# Editing a minibinder against carbamoyl-phosphate synthase

The target was glutamine-hydrolyzing carbamoyl-phosphate synthase, possibly just one domain of it. The site consisted of β-strands near its N-terminus and the surrounding helices and loops, and the binder was an 80-residue miniprotein.

Target sequence: MELDCAIKLIKPTKGFSQKVLSFKPDGIVFSNGPGDPKEIGKGVTSEIDIILRSGIPVFGICMGHQLLAITLGAKTVKMSSGHRGSNHPVYEISSEKVEITSQNHGFVVDPDSLPNNVKVTHISLFDGSIEGIAVKDHPIFSVQYHPEEAPGTHDSHYLFKRFIDNIKFYKV

Starting binder: QDLPPVIIQLASEPIPFAIVALRYEPASGDDADAGKPRRVVEANGYTFVFEREGDVWRVTIEPSAPDAADEAEAKVRQRQ

However plausible they look, all structures and binding effects here were computed, not measured.

## Mutant 1

With p.Ala18Asn and p.Tyr24Asp, predicted affinity fell relative to the starting design, the first incumbent. Binder Ala18 had hydrogen-bonded through its backbone to target Ser31, while binder Tyr24, on strand 2, had rested against target Leu3, Cys5 and Ile164. The mutant could not be placed reliably. A carboxylate probably suited that greasy patch poorly, although either edit could have been responsible.

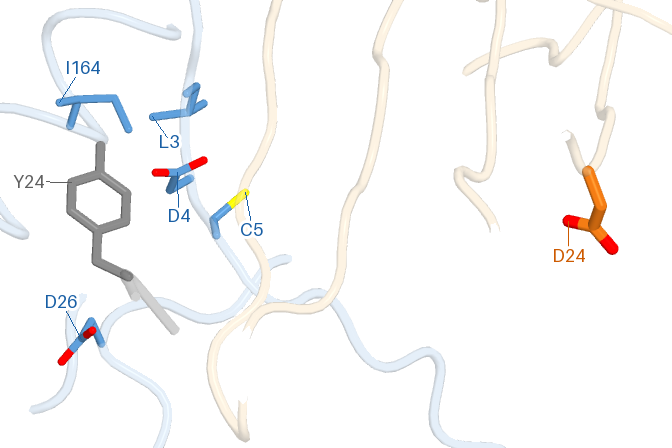
p.Tyr24Asp laid onto the earlier pose near target Leu3, Cys5 and Ile164, with the old side chain gray, the new one orange and target residues blue. Dashes in these pictures mark polar contacts in a single prediction; a bond that most other predictions lack is treated as absent in the text.

## Mutant 2

Predicted binding was weaker with p.Ile19Val and p.Arg23Ala. On strand 2, binder Ile19 had nestled among target Ile10, Pro12, Phe16, Val20 and Phe30, and binder Arg23 had lain against target Phe23 and hydrogen-bonded to its backbone. Both edits shortened side chains and may have cost packing, but no dependable pose confirmed this.

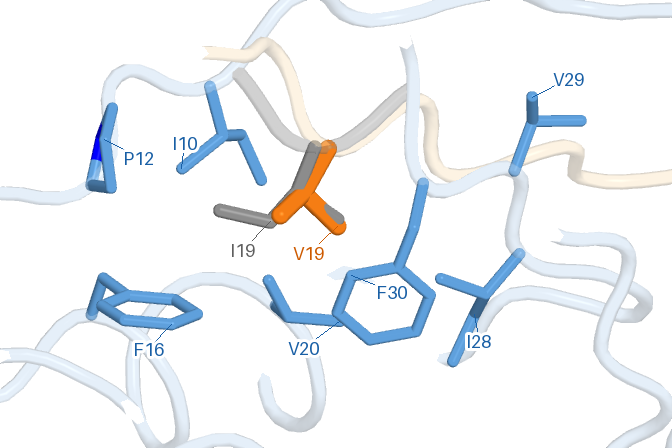
p.Ile19Val among target Ile10, Phe16, Val20 and Phe30.

## Mutant 3

The pair p.Ile19Leu and p.Glu25Leu was predicted to be tolerated, without displacing the incumbent. Leucine preserved the size and hydrophobicity of binder Ile19. Binder Glu25 had touched target Ala6 and paired with target Asp4 through backbone atoms, which leucine also offers. The mutant's own contacts remained uncertain.

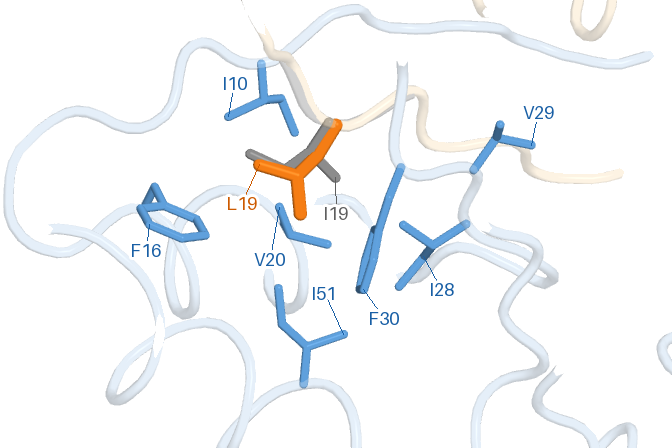
p.Ile19Leu near target Phe16, Val20, Phe30 and Ile51.

## Mutant 4

Combining p.Arg23Tyr with p.Glu25Asp decreased predicted affinity. No trustworthy pose emerged, but tyrosine may have failed to reproduce binder Arg23's hydrogen bond to target Phe23. Both mutants lacking this arginine fared worse, though each had another edit. Here aspartate, a poor strand former, could also have disturbed pairing with target Asp4.

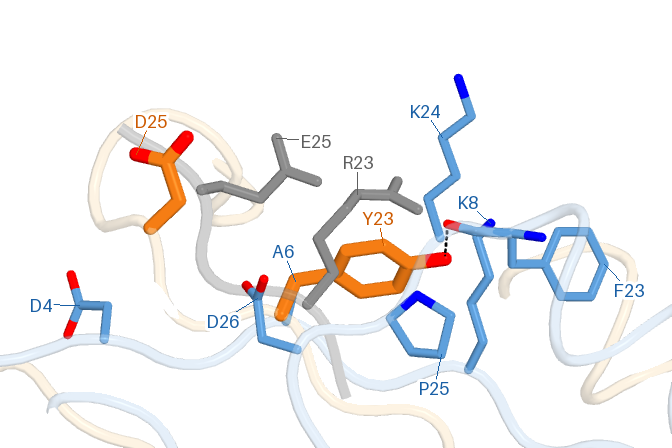
p.Arg23Tyr and p.Glu25Asp beside target Asp4, Ala6 and Phe23.

## Mutant 5

After p.Ala18Gly and p.Glu25Ala, predicted affinity was essentially unchanged, and the incumbent stayed. The original binder residues had bonded to target Ser31 and Asp4, respectively, through their backbones, which might explain why their side chains seemed dispensable. This mutant's placement was also unresolved.

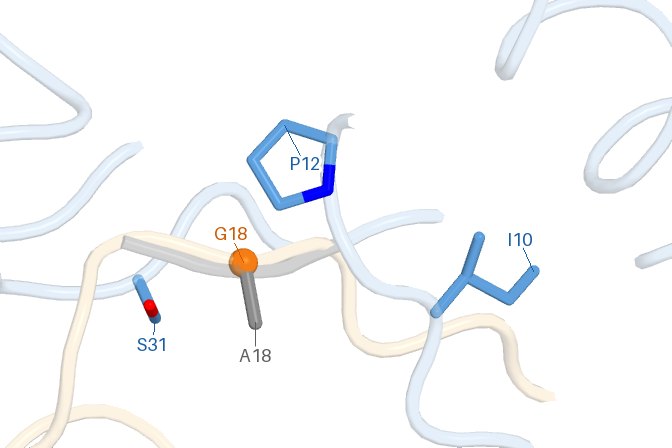
p.Ala18Gly with target Ile10, Pro12 and Ser31.

## Mutant 6

The mutant carrying p.Phe17Met and p.Ile19Leu was predicted to bind more weakly. Binder Phe17 had reached from a loop to target Pro12, Phe30, Ser31 and Leu67. Since Leu19 had been tolerated in mutant 3, suspicion fell on the flexible methionine, but the different partner edits and lack of a credible pose left this open.

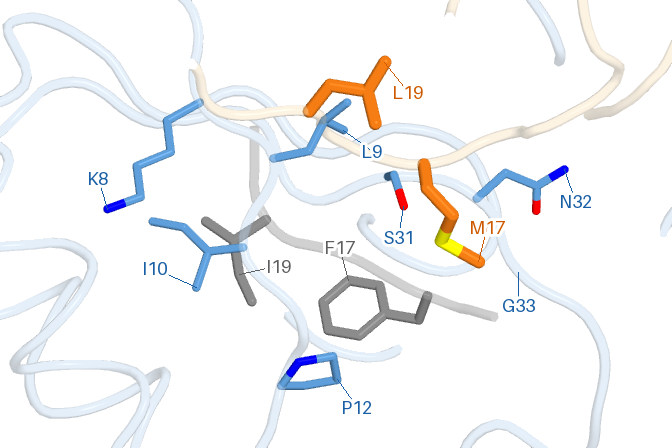
p.Ile19Leu and p.Phe17Met laid onto the earlier pose near target Ile10, Pro12 and Ser31.

## Mutant 7

Introducing p.Tyr46Arg and p.Ile61Val left predicted binding about the same, so neither was kept. Binder position 46, on strand 4, made no lasting contact either way, and the shorter Val61 on strand 5 lost touch with target Leu3. Elsewhere, binder Ala27 gained backbone bonding to target Glu2 while binder Gln9 left target Glu148, so gains and losses may have balanced.

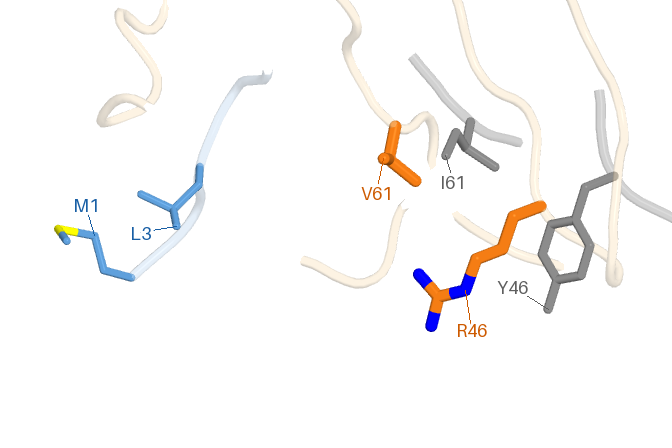
p.Ile61Val and p.Tyr46Arg with target Met1 and Leu3.

## Mutant 8

With p.Gln9Arg and p.Tyr24Phe, predicted affinity rose sharply, making this the new incumbent. On strand 1, binder Arg9 kept glutamine's contact with target Glu148 and added a salt bridge to target Glu149, a natural match for an acidic loop. Binder Phe24 retained target Cys5 and Ile164, exchanged target Leu3 for Ile167, and added a backbone hydrogen bond to target Lys171.

Dropping the hydroxyl plausibly suited this nonpolar patch, consistent with the predicted loss when aspartate was tried. However, the pose also shifted, bringing binder Ile7 against target His157, and neither edit could be credited alone.

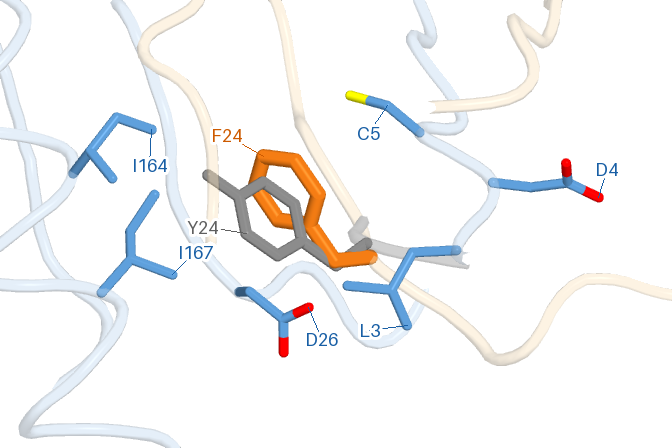
p.Tyr24Phe beside target Cys5, Ile164 and Ile167.

## Mutant 9

Together, p.Ile7Thr and p.Glu73Met were predicted to be severely damaging. Binder Ile7, on strand 1, had fitted against target Glu148, His157 and Phe160, whereas the smaller, more polar threonine reached only Phe160. On strand 6, binder Glu73 had lain against target Lys8 and Phe23, and methionine held neither. Lost packing and the removal of a negative charge near lysine were both plausible causes.

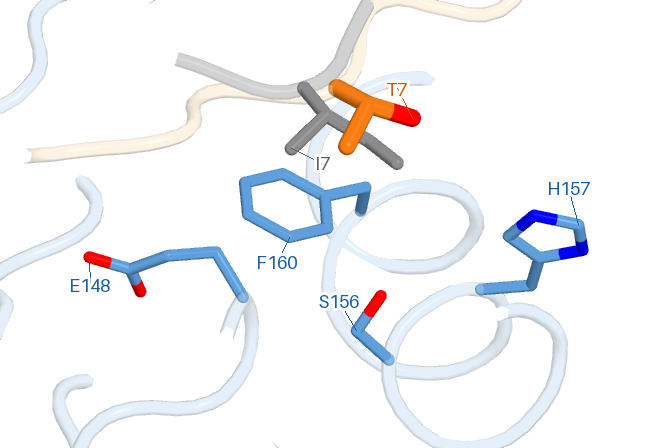
p.Ile7Thr near target Glu148, His157 and Phe160.

## Mutant 10

Predicted affinity held roughly level with p.Val6Ile and p.Leu22Ala, and the incumbent remained. On strand 1, binder Val6 had only grazed the target, while isoleucine settled against target Ile7. Binder Ala22 gave up leucine's contact with target Phe163 but preserved backbone pairing with target Asp26 and Gly27. Added bulk at one position may have offset its loss at the other.

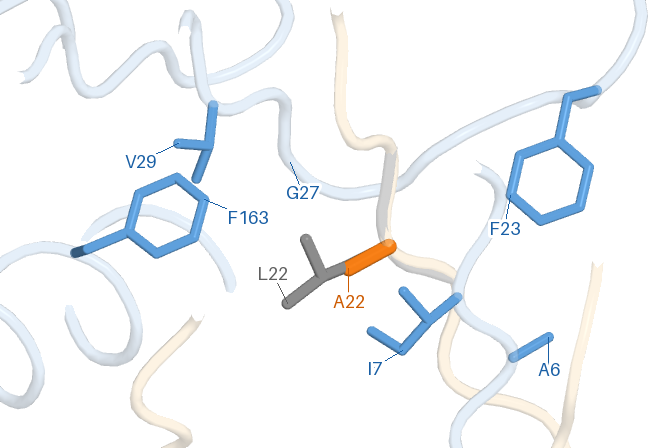
p.Leu22Ala near target Gly27, Val29 and Phe163.

## Mutant 11

The mutant with p.Pro14Asp and p.Gln78Leu was predicted to bind more tightly and became the incumbent. In a binder loop, Asp14 abandoned proline's contact with target Pro34. On strand 6, binder Leu78 kept its backbone pairing with target Leu3, though not the packing against it, and still touched target Cys5, a neighbor that probably suited leucine better than glutamine.

Binder Phe17 also gained target Ile48, and binder Arg79 formed a salt bridge with target Glu2. The benefit might therefore have been indirect, and could have come from either edit.

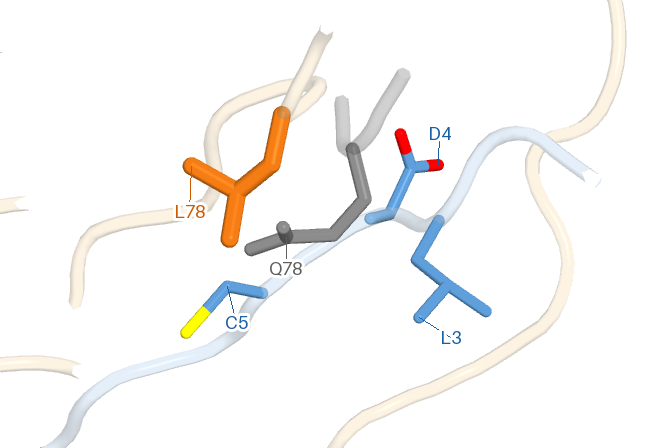
p.Gln78Leu alongside target Leu3, Asp4 and Cys5.

## Mutant 12

Adding p.Glu13Pro and p.Gln80Asn made little difference to predicted binding, and both were dropped. Binder Pro13 leaned on target Pro34, which glutamate had merely brushed, while the binder's last residue stayed unengaged. Binder Phe17 traded target Phe30 for Ile40, suggesting rearranged rather than improved loop packing.

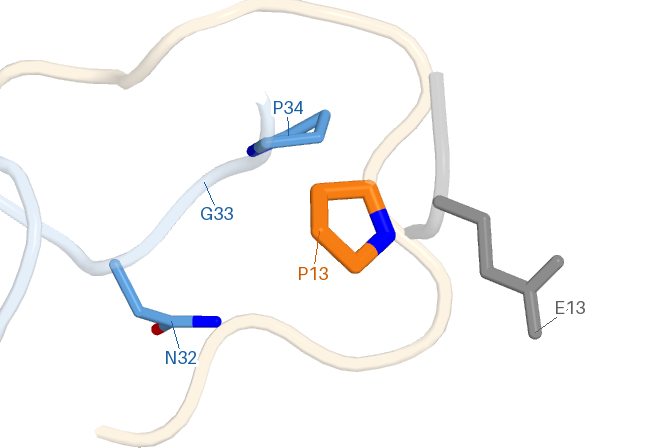
p.Glu13Pro next to target Asn32, Gly33 and Pro34.

## Mutant 13

The edits p.Asp2Asn and p.Phe17Leu were predicted to be tolerated, but were not retained. Binder position 2 stayed peripheral, skimming target Leu3 instead of Lys168. Binder Leu17 kept target Pro12, Met63 and Leu67, lost Phe30 and Ile48, and picked up Ile40. In this background, the hydrophobic cluster apparently did not require an aromatic ring.

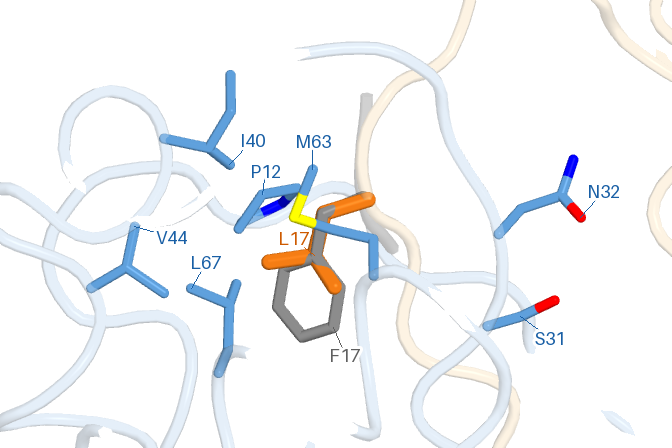
p.Phe17Leu among target Pro12, Ile40, Met63 and Leu67.

## Mutant 14

With p.Glu13Pro and p.Gly35Asp, predicted affinity hardly moved, leaving the incumbent in place. This time binder Pro13 only skirted target Asn32, Gly33 and Pro34, and binder loop position 35 had no persistent contact before or after. As in mutant 12, proline seemed to offer little at this edge of the site.

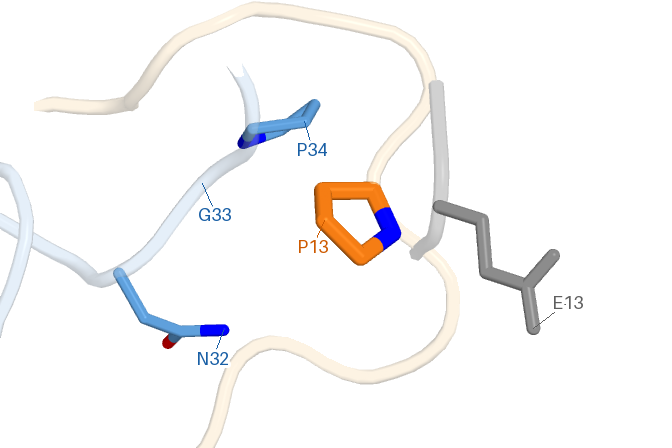
p.Glu13Pro near target Asn32, Gly33 and Pro34, with the old binder laid onto the new pose.

## Mutant 15

Predicted binding was similar after p.Asp2Val and p.Arg79Lys, so the incumbent stood. Binder Val2, like aspartate, made only glancing contact with target Lys168. Binder Lys79 preserved arginine's salt bridge to target Glu2, suggesting that either positive side chain could serve.

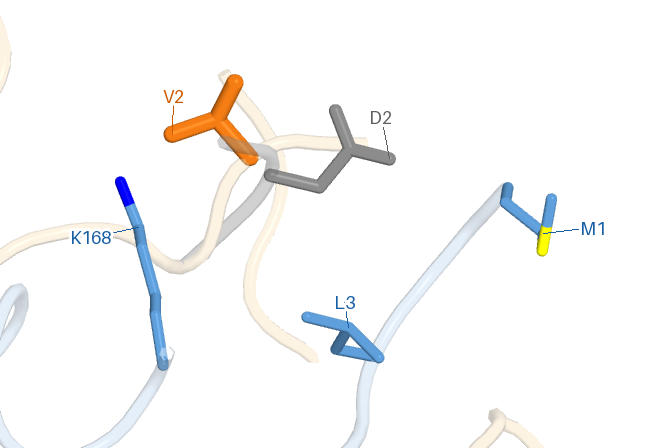
p.Asp2Val near target Met1, Leu3 and Lys168.

## The final design

Mutant 11 was the best overall, carrying p.Gln9Arg, p.Pro14Asp, p.Tyr24Phe and p.Gln78Leu. Its predicted binding was far stronger than the starting design's, and its interface was modelled with confidence.

Final binder: QDLPPVIIRLASEDIPFAIVALRFEPASGDDADAGKPRRVVEANGYTFVFEREGDVWRVTIEPSAPDAADEAEAKVRLRQ

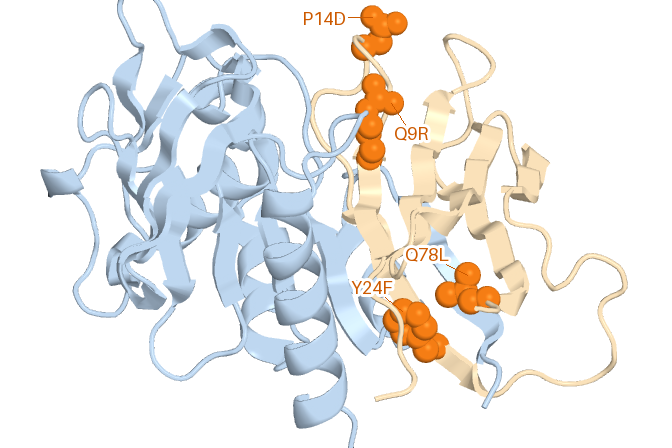
The whole final complex, with the target pale blue, the binder pale orange and side chains differing from the start as orange spheres.

## What this target wants

The predictions favored a binder whose strands 2 and 6 paired with the target's backbone, supported by hydrophobic side chains. These included binder Ile7 against target His157 and Phe160, Phe24 against target Cys5 and Ile164, and Leu78 against target Cys5. Phenylalanine or leucine served at binder position 17, and isoleucine, or possibly leucine, at 19.

Favored designs also had complementary charges: binder Arg9 at target Glu149, Glu73 near target Lys8, and arginine or lysine at 79 for target Glu2. Binder positions 2, 13, 35 and 80 appeared permissive.

The predictions argued against polar replacements at binder position 7, aspartate at 24 and replacing Arg23 or Glu73, and more tentatively against Met17 or Val19. Because every edit came with a partner, these preferences remained inferences.